# Designing a nanobody against the putative quinol monooxygenase YgiN

Bacterial YgiN, the target: MIHVIATIRLQPGTRARFLEEFHGIVPDVHAEAGCIEYGPAVDLATDISAQPEVDENAVMVIEKWESLEHLKQHLQAPHMLTYRERVKDLVIETRVQILEPA

Starting nanobody, numbered sequentially along the chain: QVQLQESGGGLVQAGGSLRLSCAASGTIGSILYMGWYRQAPGKERELVAGINRNGRISYADSVKGRFTISRDNAKNTVYLQMNSLKPEDTAVYYCAVVARRPGSSTRYRDYWGQGTQVTVSS

Here is the predicted structure of the unmutated complex.
């Protein structure tokens, strides 16, 4: 079991349009072999001092997969390839952390 | 500590051309994206053209074939060549820059110019 955190930085003003496309693939991802959790999250503004400044143009994808091999299969899935083409002009950068339980 | 200076706007007749420029100065982290947005009275701000650090360019459908975005990395400057201008192109044009924060590997900052007016008369 592995955790994945993907941070997607979007061009300004496009987060709602990006999330519309992203929600379209979530059911397909949930149906993939080895998918335990998969969903988008955005910063929640709070008064907690340790929290960094909210970024209104970022989306974080919170994921859990049974194995690294399942994650690798996910990255090549047809719905992921199609989705990437649809959002490529909205995405400035993607950073990925792949983590194991400690 | 970051300043965006837009220039090149003005009044032009339909069919004419303008070239906008936006120079970024100050303490900027790694620039990831430079782009042009516009806002006409009573309308929402919309993307006109953008260019990523890797060179990927995007255009709004309404300007494809007429506008060209380019960048001079040595000067931290982005340009918008606007040809075959139409009255519908009348708007305030804003430069936007997305960069990593100086001294940070994980956080981003958006910078916006004050805008330059483009008016296209018929």
């Amino acid at each position: 079991m592995i955790h994945v955190i993907a941070t997607i930085r979007l061009q300004p003003g496009t987060r709602a349009r990006f999330l519309e496309e992203f929600h379209g693939i979530v059911p397909d991802v949930h149906a993939e072999a080895g998918c335990i959790e998969y969903g988008p999250a955005v910063d929640l503004a709070t008064d907690i001092s340790a929290q960094p400044e909210v970024d209104e143009n970022a989306v974080m994808v919170i994921e859990k997969w049974e194995s690294l091999e399942h994650l690798k299969q996910h990255l090549q899935a047809p719905h992921m390839l199609t989705y990437r083409e649809r959002v490529k002009d909205l995405v400035i950068e993607t950073r990925v952390q792949i983590l194991e339980p400690a | 500590q970051v300043q965006l200076q837009e220039s090149g706007g003005g009044l032009v007749q339909a069919g004419g051309s303008l070239r906008l420029s936006c120079a970024a100065s100050g303490t900027i982290g790694s620039i990831l994206y430079m782009g042009w947005y516009r806002q006409a009275p009573g309308k929402e701000r919309e993307l006109v053209a953008g260019i990523n650090r890797n060179g990927r360019i995007s255009y709004a459908d309404s300007v494809k074939g007429r506008f060209t975005i380019s960048r001079d990395n040595a000067k931290n400057t982005v340009y918008l060549q606007m040809n075959s201008l139409k009255p519908e192109d009348t708007a305030v044009y804003y430069c936007a820059v997305v960069a990593r924060r100086p001294g940070s590997s994980t956080r981003y900052r958006d910078y916006w110019g004050q805008g330059t007016q483009v008016t296209v008369s018929s």

All structures and effects on binding here were computed, and none was measured.

## The CDR contacts around target V91, E93 and R9

Step 1 was N52H/Y108Q, and predicted binding moved sharply downward from the starting design. Binder N52 in CDR2 had hydrogen-bonded to the backbone of target V91, while Y108 in CDR3 lay against target R9 and E93 and hydrogen-bonded to E93. Glutamine lacks that broad ring, but the variant could not be placed reliably, and either mutation may have been responsible.

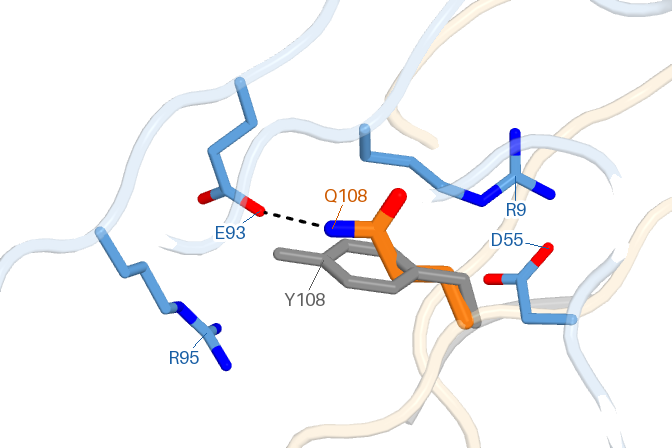
Y108Q beside target R9 and E93, with the old side chain gray, the new one orange and target residues blue. Here and below, any dashes link polar atoms that lie close in one sampled model; a bond that most other predictions lack is treated as absent in the text.

Step 2, R100N/D110S, had much lower computed affinity. In CDR3, R100 had formed a salt bridge with target E93, despite sitting near the positive R95. Binder D110 had paired with target R9 and hydrogen-bonded to N57. Removing both charges plausibly cost both salt bridges, though no dependable complex emerged to show it.

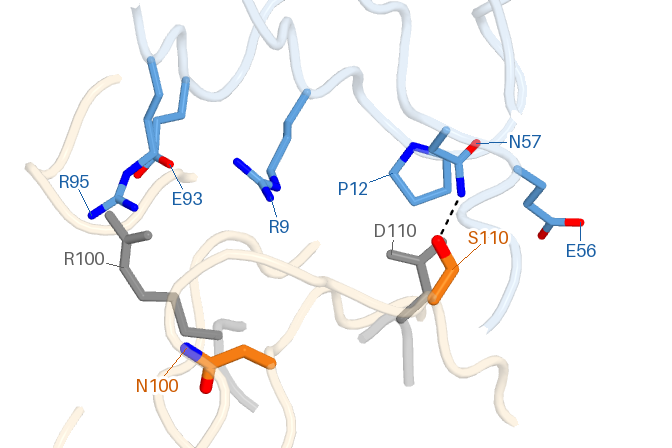
R100N/D110S near target R9, N57, E93 and R95.

## CDR1, CDR2 and the target's Q11 loop

In step 3, predicted affinity following Y33F turned out higher, making this the running best. The CDR1 tyrosine had rested on target Q11, P12 and I92 and hydrogen-bonded to Q11. Phenylalanine gave up the bond and kept all the packing. That suggests the ring mattered more than the hydroxyl on this partly nonpolar patch, although the contacts alone don't explain the gain.

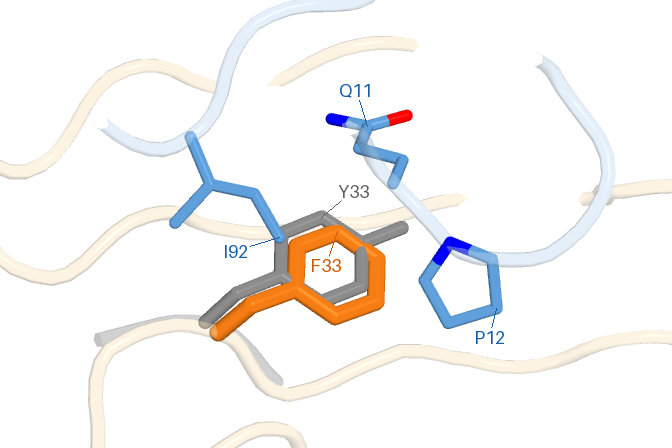
Y33F against target Q11, P12 and I92.

Step 4 introduced N52Q/R100K, which raised modelled affinity again and was carried forward. The longer Q52 still bonded to the target's V91 backbone, and K100 kept the salt bridge to E93 without the close approach to R95. Binder R56 and R109 gained salt bridges to target D89 and E53 respectively, while binder S105 lost its backbone bond to R95. Less repulsion and more charge pairing could explain the result, but neither mutation was tested alone.

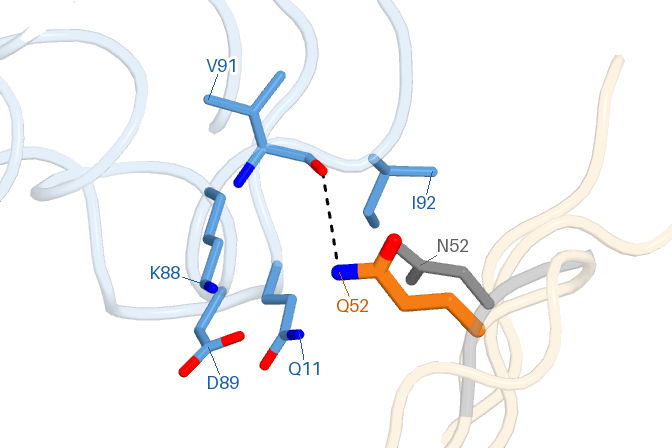
N52Q near target Q11, D89, V91 and I92.

## CDR3 around target R9, D55 and N57

The model estimated that step 5, Y108L/D110S, greatly diminished binding. Leucine cannot reproduce Y108's hydrogen bond to target E93, and serine lacks the charge that paired D110 with target R9. With no trustworthy placement of the binder, these remain possible causes.

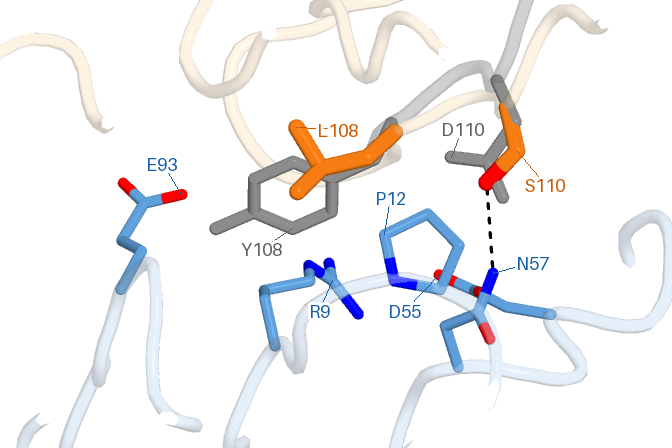
Y108L/D110S near target R9, N57 and E93.

Predicted binding also fell steeply in step 6, Y108V/D110N. V108 still touched target R9 but lost E93. N110 hydrogen-bonded to target D55 in place of the old links to R9 and N57. Elsewhere, binder L32 shifted from target I92 to E93, Q52 settled against I92, and T106 made a backbone bond to R9. These additions apparently could not make up for the losses.

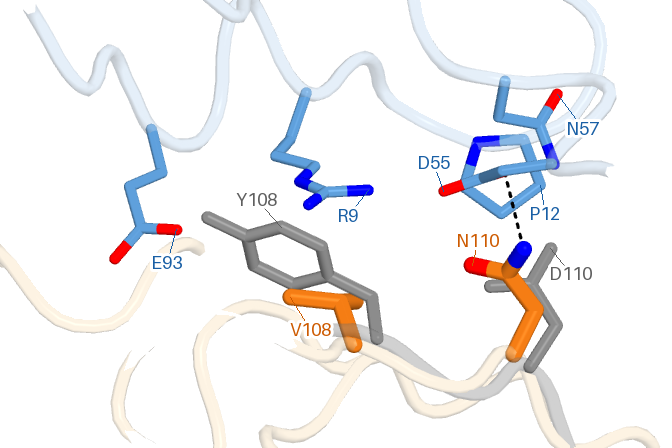
Y108V/D110N among target R9, D55, N57 and E93.

Step 7, L32H/V98Y, had higher computed affinity and became the running best. In CDR1, H32 sat on target I92 as leucine had. In CDR3, V98 had touched only target P12 and I92, whereas Y98 also reached R9, D55 and N57 and hydrogen-bonded to D55. Tyrosine seems suited to this mixed surface, offering a ring for packing and a hydroxyl for the acid, although the two mutations came together.

The neighboring contacts changed too. Binder Q52 gained a bond to target Q11 and packing on I92, and T106 gained a backbone bond to R9. Meanwhile, binder D110 let go of target R9 and N57, and R109 lost its salt bridge to E53.

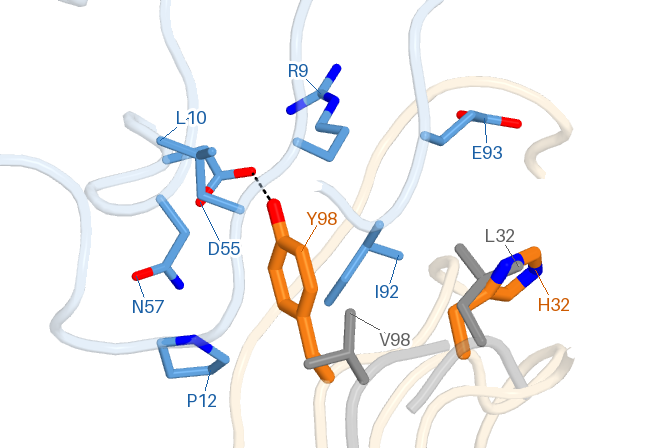
L32H/V98Y with target R9, P12, D55, N57 and I92.

## The surface around target P12 and I92

In step 8, predicted affinity following F33W/D110I was far lower, and the binder found no convincing position. Tryptophan may have been too bulky for F33's place on target Q11, P12 and I92. D110 by then only grazed target P12 and N57, but replacing it with a branched, nonpolar residue could still have disturbed CDR3.

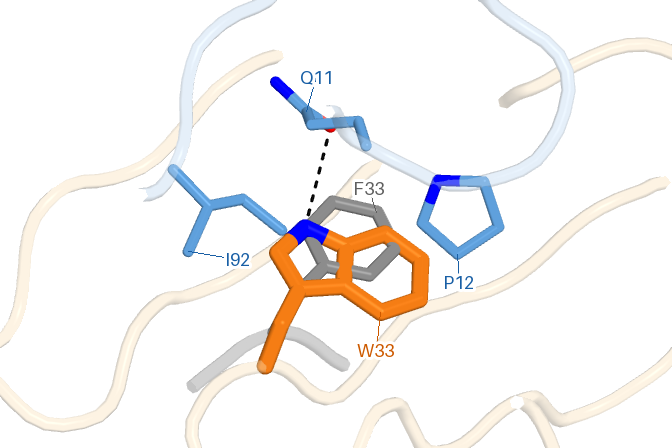
F33W beside target Q11, P12 and I92.

Step 9 introduced Y98I alone, which cut modelled affinity heavily and left the binding mode uncertain. Isoleucine has neither the ring that spread across target R9, P12, D55, N57 and I92 nor the hydroxyl that bonded to D55. Being nonpolar was evidently not enough, though the earlier designs with valine show that tyrosine was not required for a plausible complex.

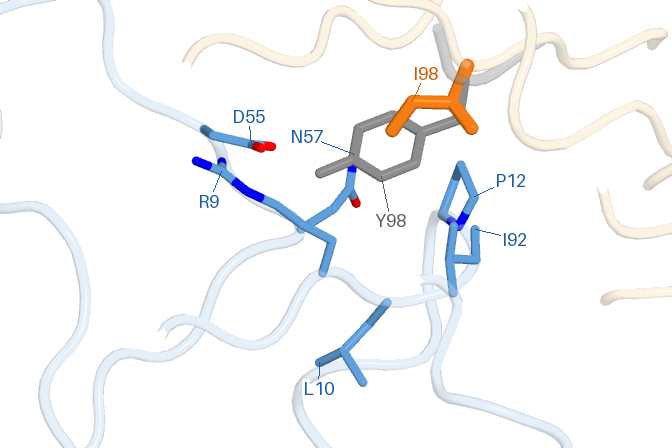
Y98I laid onto the earlier design's pose, near target R9, P12, D55, N57 and I92.

The model estimated that step 10, Q52L/Y98D, weakened binding severely. Q52 had bonded to target Q11 and the backbones of D89 and V91, which a leucine side chain cannot do. Aspartate at 98 would have put a negative charge near target D55. The binder moved to a different pose, with L52 on target T82 and E85, and D98 against P78 and bonded to T82. Either mutation could have dislodged it.

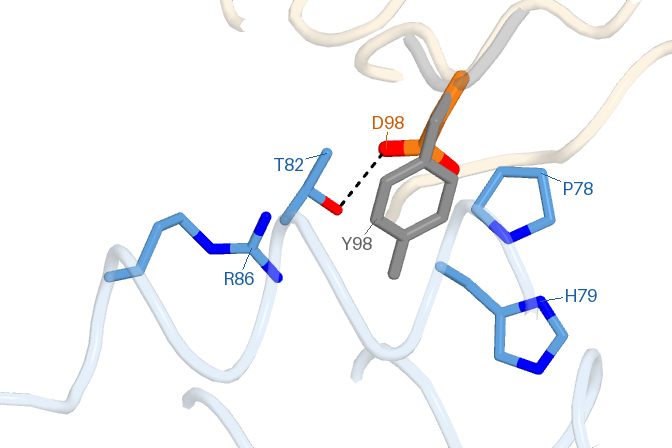
Y98D with the old binder laid onto the new pose, near target P78 and T82.

## The far side of CDR3, facing target R9, E53 and E93

With Y108H/D110R in step 11, predicted binding moved far downward and no reliable complex formed. Histidine is shorter than tyrosine and may have failed to span target R9 and E93. Arginine at the lightly engaged position 110 could have repelled target R9. Every mutation at 108 came with a second change, so its own cost was never isolated.

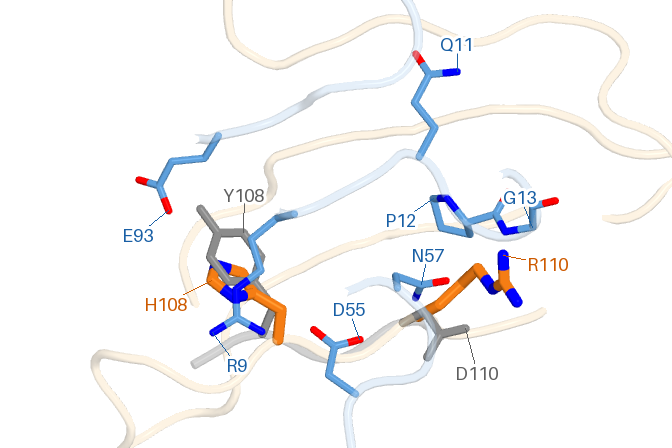
Y108H/D110R laid onto the earlier design's pose, near target R9, N57 and E93.

Step 12, F33Y/Y98V, restored two starting residues and had lower computed affinity, though the drop was less drastic. Y33 packed as phenylalanine had, without recovering its bond to target Q11, and V98 retreated to target P12 and I92. Binder D110 and R109 regained the contacts lost in step 7, while Q52 and T106 gave up those gained there. Since H32 was still present, that rearrangement probably followed position 98.

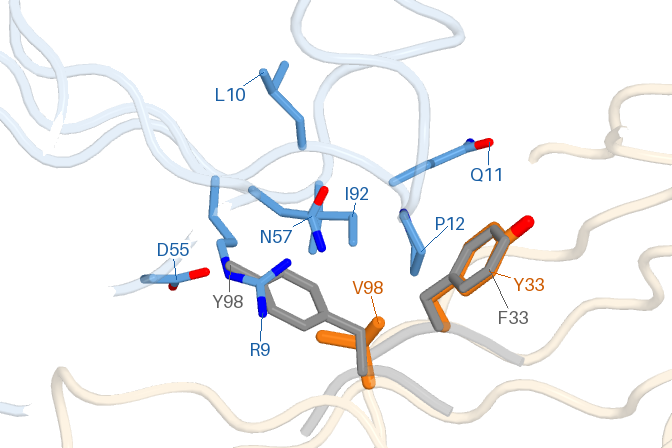
F33Y/Y98V with target Q11, P12, D55 and I92.

In step 13, predicted affinity following K100P/R109F came out much lower. Both original residues were by then in only faint contact, K100 with target E93 and R109 with E53. P100 made no lasting contact, and F109 leaned on E53. Binder R107 gained a salt bridge to target D43 and D110 returned to P12 and N57, but Q52 lost its bonds to Q11 and D89, and T106 left R95. Proline may have distorted the loop, or losing two positive charges near target acids may have hurt.

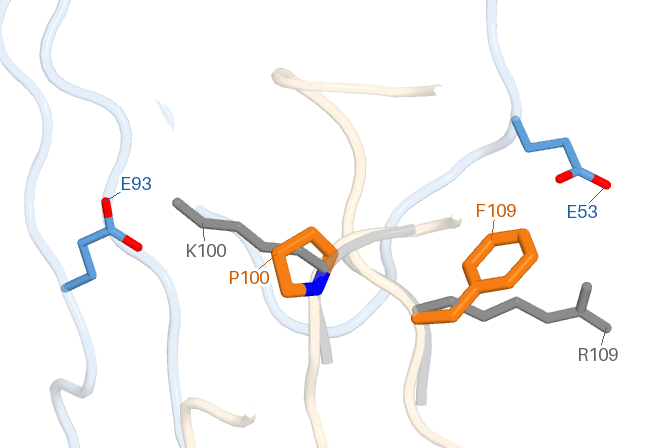
K100P/R109F beside target E53 and E93.

## CDR1 and its neighbors at target Q11 and I92

Step 14 introduced F33P/S58G, which greatly lowered modelled affinity. The binder changed pose, and P33 landed on target D28 and H79, away from Q11, P12 and I92. In CDR2, S58 had only brushed target Q11, and G58 just skimmed T82 and R86. Losing the ring is a likely cause, but both proline and glycine can also alter backbone shape.

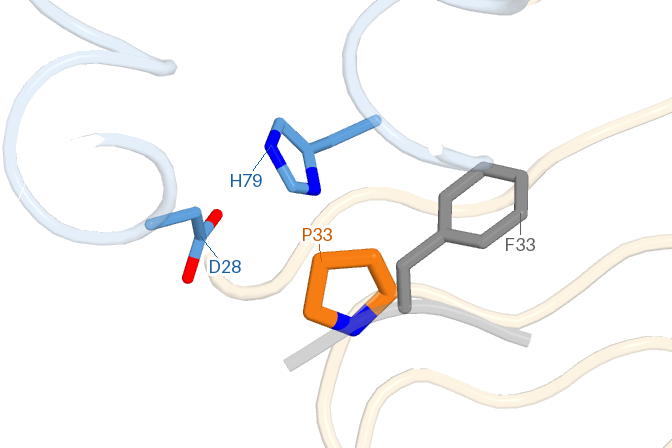
F33P with the old binder laid onto the new pose, near target D28 and H79.

The model estimated that step 15, H32V, left binding about the same, so H32 stayed. Valine rested on target I92 just as histidine had, while binder R56 and T106 lost their packing on target D89 and R95. Position 32 appeared tolerant, which supports the inference that Y98 drove the gain in step 7.

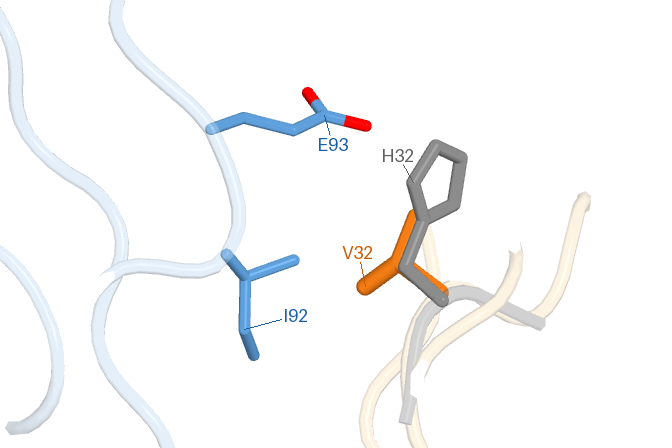
H32V beside target I92 and E93.

With F33N in step 16, predicted binding dropped far below the running best, and the binder could not be positioned with confidence. This single mutation suggests that a small polar amide cannot replace a ring lying across target Q11, P12 and I92.

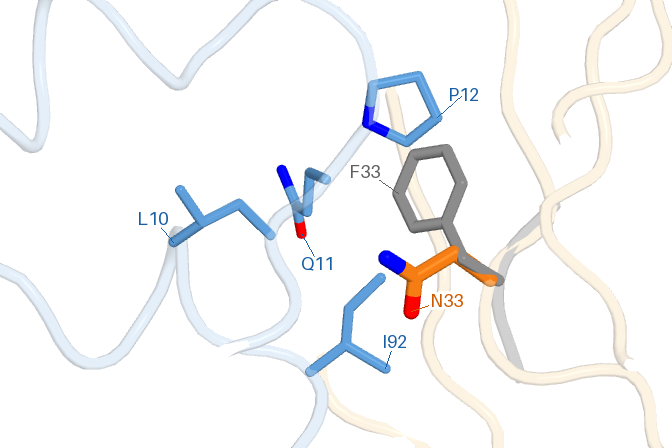
F33N laid onto the earlier design's pose, near target Q11, P12 and I92.

## The whole interface

The best design was that of step 7, carrying L32H/Y33F/N52Q/V98Y/R100K. It had a confidently modelled interface and far better predicted binding than the start.

Its sequence: QVQLQESGGGLVQAGGSLRLSCAASGTIGSIHFMGWYRQAPGKERELVAGIQRNGRISYADSVKGRFTISRDNAKNTVYLQMNSLKPEDTAVYYCAVYAKRPGSSTRYRDYWGQGTQVTVSS

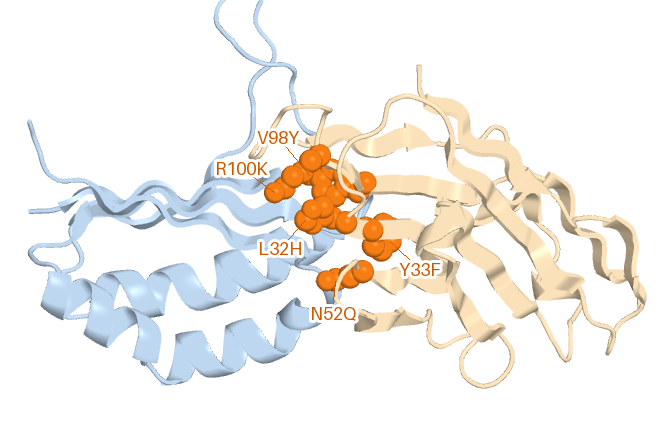
The final complex, with the target pale blue, the binder pale orange and side chains that differ from the start as orange spheres.

Against YgiN, the predictions favor aromatic packing around target P12 and I92, bordered by hydrogen bonds and salt bridges. The clearest preferences are phenylalanine at binder 33 and tyrosine at 98, whose hydroxyl reaches target D55. With less direct evidence, they favor Y108 across target R9 and E93, and an amide at 52 that bonds to the target's V91 backbone. Binder R56 and R101 supply positive charges for target D89 and E53, and framework Y37 bonds to the P12 backbone, though none of these three was varied. Position 32 can cover target I92 with histidine or valine, and leucine made the same contact.

The predictions argue against a small polar residue at 33 and isoleucine at 98. Paired mutations also counsel against tryptophan or proline at 33, leucine at 52, an acid at 98 and shrinking Y108. Keeping a positive charge at 100 and 109 and aspartate at 110 looks safer too, even where their direct contacts are slight.